Substitutions in a nanobody against a helix-turn-helix protein

The target was a helix-turn-helix domain-containing protein from Pseudomonadota.

Target sequence: MSVLGHLARNVRDRRQQQGWSQEGLAEHAGLHRTYVSGIEREKRNPTVTVVERLAGALETRPCCLLCPCAPRDEPRSCACAASNEAS

Starting nanobody, numbered sequentially along the chain: EVQLVESGGGLVQAGGSLRLSCAASGSISSILMMGWYRQAPGKQRVVVASIFGGVDTEYSNSVKGRFTISRDNAKNTVYLQMNSLKPEDTAVYYCWLMDYSEREYWGQGTQVTVSS

Folding the sequences together gives this model.
């Protein structure tokens, strides 16, 4: 899975954990719903500053959006460098 | 490189209307989407309206039904028609653009003041 695939999954999972539609995330991040949909479908290659804006809206850090971690089941700190995804 | 110039701001009474314009100069083929943000005193800059691909419009809930975004592709200009203005619409309004490299550009801002 590419870094765009990790981004797409992490954005979708964290958005769903917040109970937000793509339109809801787009409003919080100051983006368009079609652009957010494109990110989740791997149709976009956002800049690091856009990733930072998404992370801010989702109340997480940019590294947590780019990592291979899958926080779908519950929120936790980003620990991709420590291999905590297996714990 | 893209440069954005806003115009059309000013003072208006509640219930009135204003039309903001933002002219983009530079490479026209690189524009992915355009939009308008606003920043009230002491608050964060937030999106008001955006247009993706020239036709796909979106609005924040606070302005739906009152504001209309449109784009004139021939002039590389985006507009924000603001109707039924309220004092809470008072802010600096910024034009915003994302190019096909997904880089963002901002205008200098234009003040909109809505008095009662």

All structures and binding effects described here are computed estimates that only experiments could confirm.

The first design made the substitution D56Q in the binder's CDR2. In the starting nanobody, which served as the baseline, D56 formed a salt bridge with target R33 and a hydrogen bond with T34, and it lay against H32, to which its backbone also hydrogen-bonded. Introduced into this binder, D56Q was a predicted setback for binding and was not kept. The variant could not be placed reliably on the target, so its contacts were unknown. Glutamine is longer than aspartate and uncharged, and the loss of a negative partner for R33 was a plausible cause.

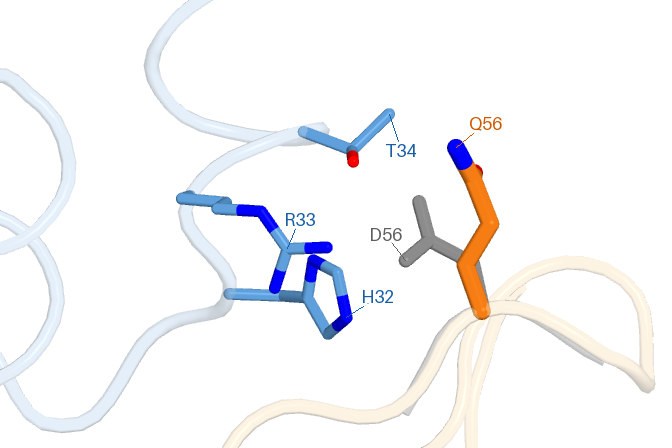
D56Q laid onto the baseline pose near target H32, R33 and T34, with the old side chain gray, the new one orange and the target's residues blue. Throughout, dashed lines are the polar contacts of just the one model drawn; only those that persist from model to model count as bonds in the text.

The next design combined F52G and D56K. The ring of binder F52 rested against target H32, T34 and Y35, beside the salt bridge from D56 to R33. The predicted verdict was a greatly impaired binder, and the baseline stayed. No dependable pose emerged. Glycine removes the ring entirely, and lysine brings a positive charge toward an arginine, so either could have done harm, but their effects could not be separated.

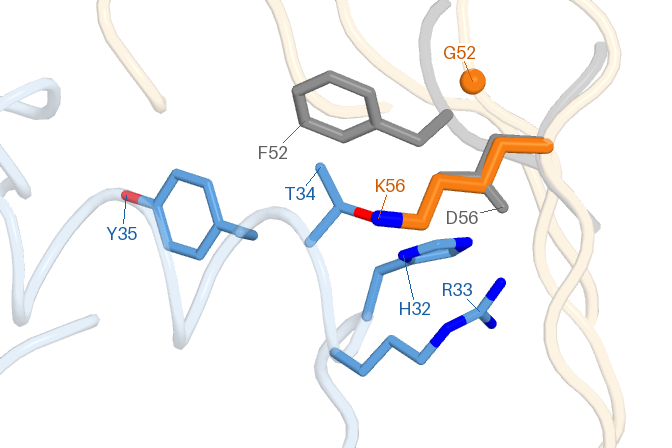
F52G and D56K laid onto the baseline pose, with target H32, R33, T34 and Y35.

F52Y was then tried alone, adding a hydroxyl to the binder ring that met target H32, T34 and Y35. Predicted binding deteriorated sharply against the baseline, and the substitution was dropped. The complex was too uncertain to read, leaving no contacts to explain how so small a change had so large an effect.

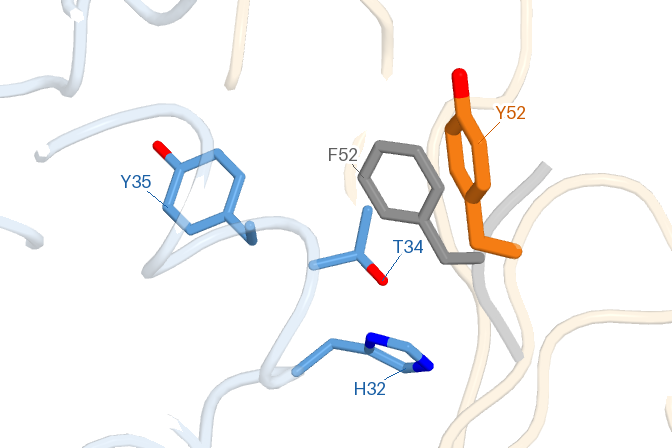
F52Y laid onto the baseline pose, with target H32, T34 and Y35.

E58M changed another CDR2 residue. Binder E58 lay against target H32 and R33, forming a salt bridge with R33 and a hydrogen bond to its backbone, but it also sat close to the negative charge of target E23. As a variant of the baseline, E58M was predicted to bind more strongly, and it became the new baseline. Methionine gave up the polar bonds, stayed against H32 and R33, and made nonpolar contact with E23, A26 and E27 on a target helix. Relief from repulsion, together with this broader contact, probably outweighed the lost salt bridge. A charged residue has to be judged against all of its neighbours.

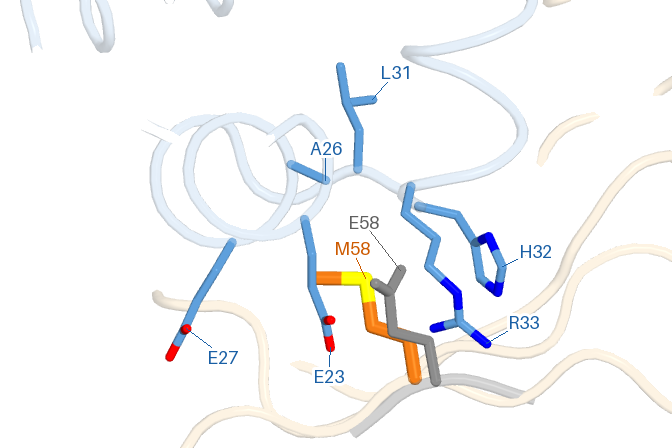
E58M with target E23, A26, E27, L31, H32 and R33.

In CDR3, E104L replaced a binder glutamate that touched target V50 and formed a salt bridge with R53. The computed binding call was a large loss, so E104 stayed. The variant had no trustworthy pose. Leucine might seem a good match for valine, but it cannot pair with arginine's charge, and the result suggested that the salt bridge mattered more than extra nonpolar surface.

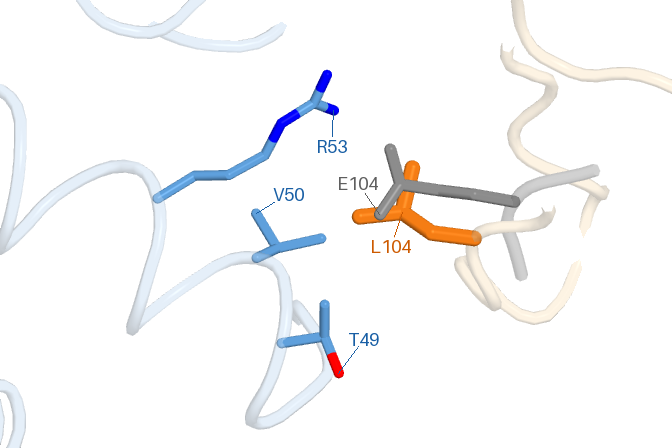
E104L with target T49, V50 and R53.

Another design paired L32W with E104L. Binder L32, in CDR1, lay against target Y35 and R44, while E104 met V50 and R53. Together, the substitutions were a major setback for predicted binding, and neither was kept. Again the binder's position was unresolved. E104L had been very damaging alone, so this design said little about tryptophan at position 32.

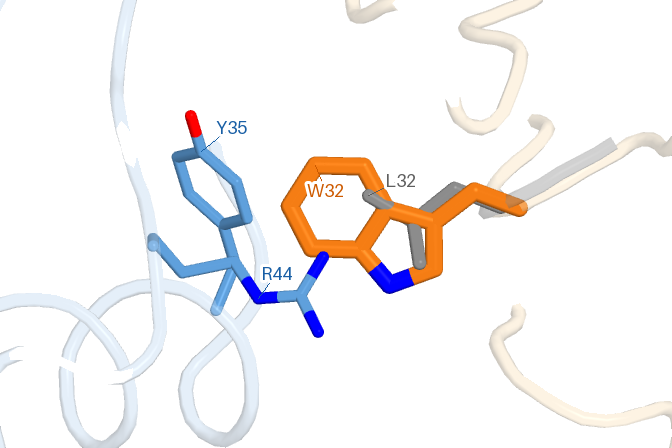
L32W laid onto the baseline pose, with target Y35 and R44.

L32Y was next combined with T57S. Binder L32 contacted target Y35 and R44, and binder T57 hydrogen-bonded through its backbone to R33. The verdict from the prediction was a severely impaired binder, leaving the baseline unchanged. No reliable arrangement of the two proteins was found. Serine can offer the same backbone bond as threonine, which made crowding by the larger tyrosine a reasonable suspicion, although neither substitution was tested alone.

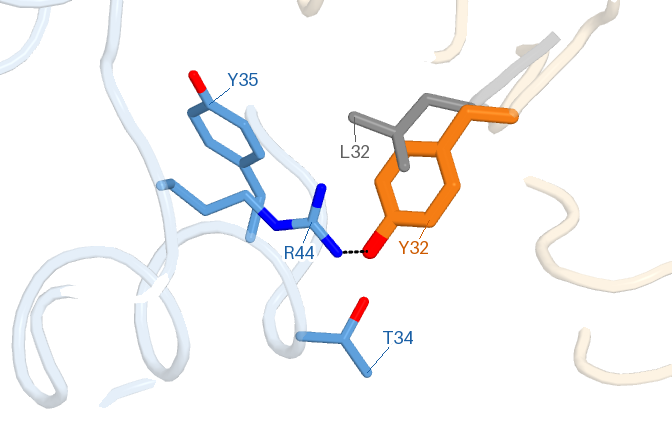
L32Y with target T34, Y35 and R44.

S50A removed the hydroxyl from a binder CDR2 serine that only grazed target L31 and H32. Modelled binding fell far below the baseline, and the serine was retained. The variant could not be positioned with confidence, and the slight original contacts did not explain the loss. One possibility was that serine helped to support the binder's own structure near the interface.

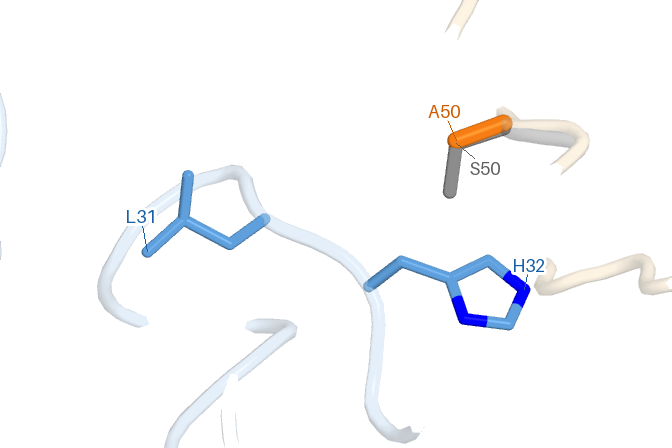
S50A laid onto the baseline pose, with target L31 and H32.

E102D shortened a CDR3 side chain by one carbon while preserving its charge. Binder E102 lay along target Y35, R44 and N45, hydrogen-bonding to Y35 and to the backbone of N45. This variant was predicted to be a stronger binder and became the baseline, now carrying E58M and E102D. Aspartate kept the contact and hydrogen bond with Y35, exchanged N45 for contact with P46, and formed a salt bridge with R44. The backbone of binder Y100 also gained a hydrogen bond to R44. The shorter side chain appeared to put its charge in a better place and to let the loop engage this arginine more fully.

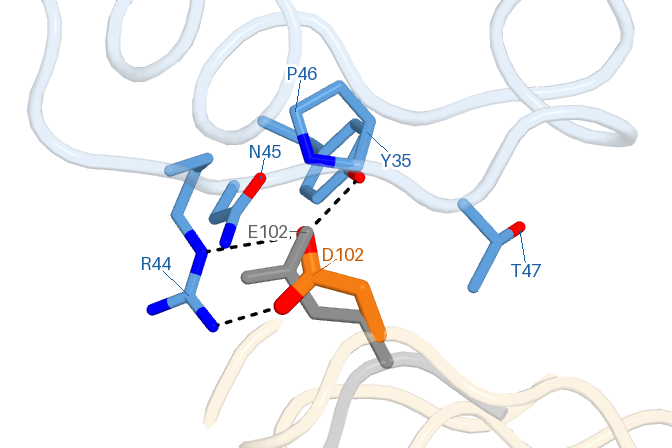
E102D with target Y35, R44, N45, P46 and T47.

The following design joined L32W to S50Y, enlarging both the binder leucine beside target Y35 and R44 and the serine at the edge of L31 and H32. The predicted call for binding was a heavy loss, and both were discarded. There was no credible pose to inspect. Two bulky rings may have overcrowded the interface, but losing S50 had already been costly with alanine, so the tryptophan could not be singled out.

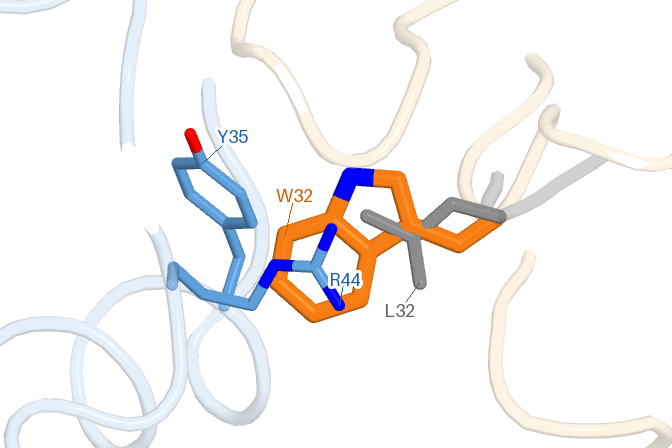
L32W laid onto the baseline pose beside target Y35 and R44.

F52Y was then revisited on the baseline containing M58 and D102, where binder F52 still rested against target H32, T34 and Y35. Introduced here, it was a neutral change for predicted binding, and F52 was retained. Tyrosine touched the same target residues, and its hydroxyl added no hydrogen bond to the target. The contrast with the earlier large loss suggested that the improved baseline tolerated a change that the starting nanobody could not, although the contacts did not show why.

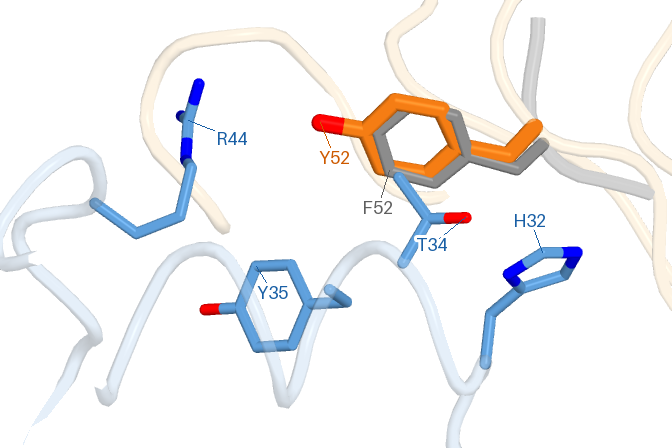
F52Y with target H32, T34, Y35 and R44.

M58Q and Y100K were made together. Binder M58 spread across target E23, A26, E27, H32 and R33, while binder Y100 hydrogen-bonded to R44 through its backbone. The computed verdict was an improved binder, and both substitutions entered the baseline alongside D102. Glutamine let go of A26 and E27 but stayed against E23, H32 and R33, adding hydrogen bonds to R33 and to the backbones of L31 and R33. K100 kept the backbone bond to R44. Glutamine plausibly offered the polar bonding of the original glutamate without its repulsion from E23, but the gain belonged to the pair, since neither was made alone.

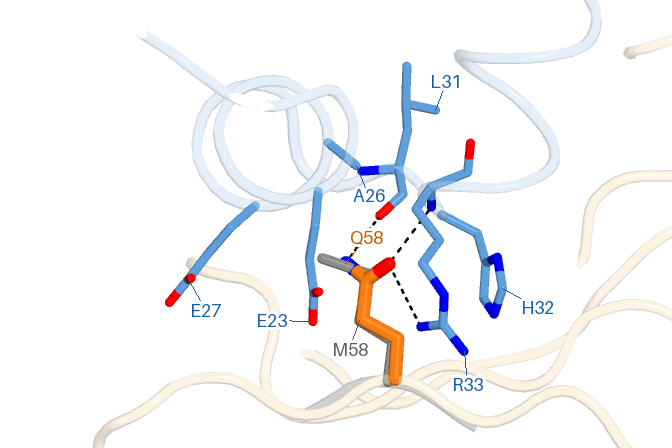
M58Q with target E23, A26, E27, L31, H32 and R33.

Q58N shortened the binder glutamine that contacted target E23, H32 and R33 and hydrogen-bonded to L31 and R33. Predicted binding deteriorated relative to the baseline, so Q58 stayed. Asparagine retained only the contact with H32 and the hydrogen bond to the R33 backbone. It carries the same amide group, so the likely problem was reach: the shorter side chain could not span the site.

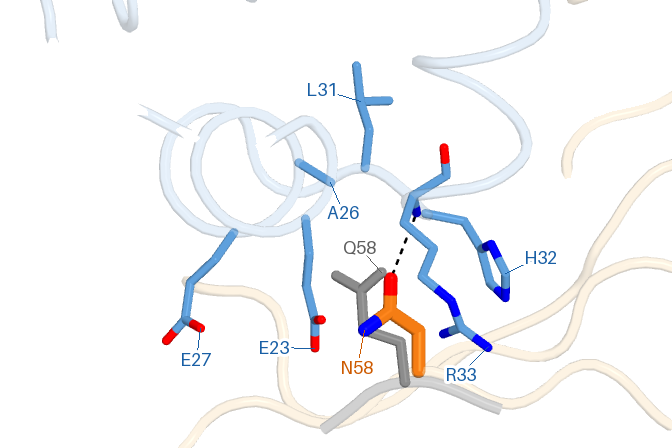
Q58N with target E23, A26, E27, L31, H32 and R33.

S50P placed proline at the binder position that lightly brushed target L31 and H32. This variant was expected to be a much weaker binder and was set aside. Proline touched those residues just as lightly, but hydrogen bonds disappeared elsewhere: from the binder's T57 backbone and Q58 to target R33, and from the K100 backbone to R44. Proline restricts the backbone and may have shifted the binding surface. Taken with S50A, this suggested a supporting role for serine that its direct contacts did not reveal.

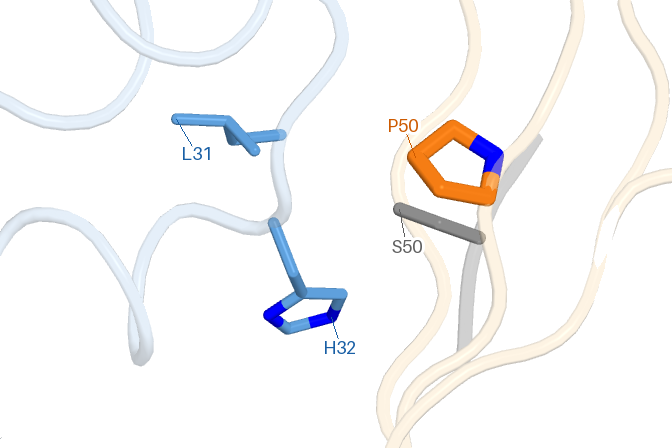
S50P with target L31 and H32.

T57Q changed the binder residue whose backbone hydrogen-bonded to target R33. The predicted binding call was essentially no change, and T57 remained in the baseline. Glutamine made the same backbone bond and added no contact. Because the interaction ran through the main chain, the side chain probably mattered little in this exchange.

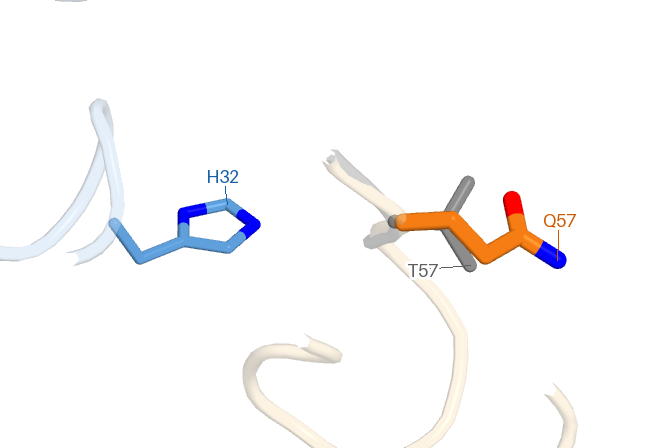
T57Q with target H32.

M98L and R103N were combined in CDR3. Binder M98 lay against target Y35, and binder R103 made only glancing contact with T47. Introduced together, they were a large predicted setback and were not adopted. L98 still met Y35, N103 still skimmed T47, and binder D102 gained contact with target N45. These small differences neither explained the loss nor showed which substitution caused it.

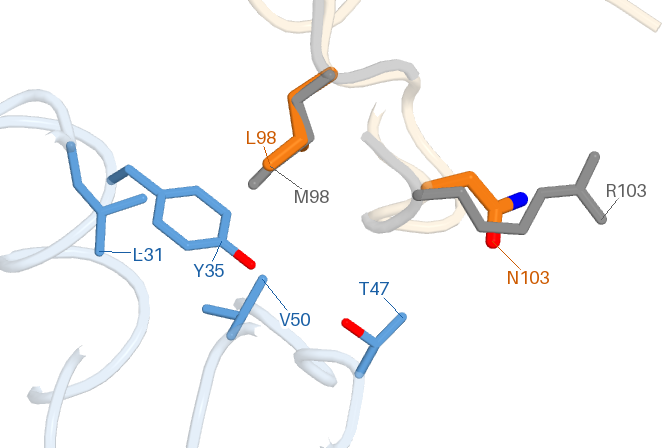
M98L and R103N with target L31, Y35, T47 and V50.

M98L was also made alone, replacing the binder methionine beside target Y35 while leaving R103 in place. The predicted verdict was a strongly impaired binder, so M98 was kept. Leucine still touched Y35, but its surroundings shifted. Binder L32 lost contact with target R44, binder M33 gained contact with target H32, and binder D102 touched target N45 and hydrogen-bonded to its backbone. M98L was therefore enough to cause a large loss without R103N. Branched leucine may have fitted less well than flexible methionine, though the contacts alone did not account for the size of the effect.

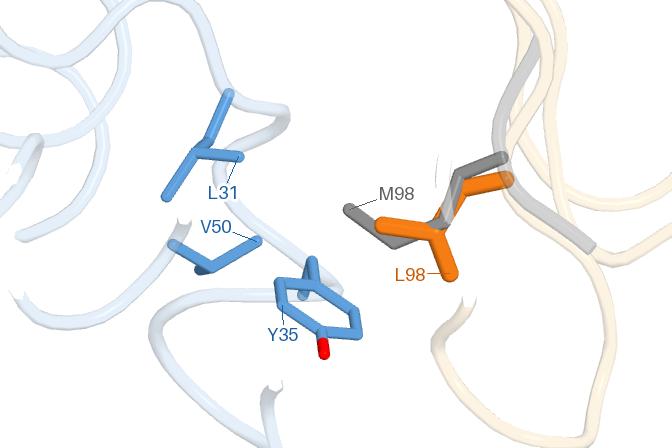
M98L with target L31, Y35 and V50.

The best design overall carried E58Q, Y100K and E102D. It was predicted to bind far better than the starting nanobody, with moderate confidence in the modelled interface.

Final sequence: EVQLVESGGGLVQAGGSLRLSCAASGSISSILMMGWYRQAPGKQRVVVASIFGGVDTQYSNSVKGRFTISRDNAKNTVYLQMNSLKPEDTAVYYCWLMDKSDREYWGQGTQVTVSS

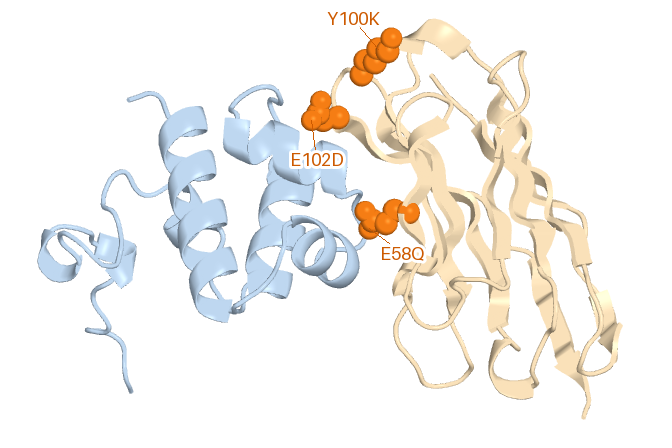
The whole final complex, with the target pale blue, the binder pale orange and the side chains that differ from the start shown as orange spheres.

The predictions favored a binder that met the target's arginines with well-placed acidic side chains: D56 for R33, the short D102 for R44, and E104 for R53. At binder position 58, close to target E23, they favored a long, uncharged side chain, with the best result coming from glutamine accompanied by K100. Around target Y35, they favored keeping the binder's aromatic F52, flexible M98 and aliphatic L32, although L32 was only ever changed alongside another residue. Binder positions 57 and 100 contributed through their backbones, while framework Y37, which hydrogen-bonded to target G30 and R53, was never varied.

The changes to avoid, by these predictions, were removing the charge at binder position 56 or 104, shortening Q58, putting leucine at 98, and replacing S50, however little that serine touched the target. Larger rings offered no predicted benefit at 52 and appeared at 32 only in designs that fared much worse.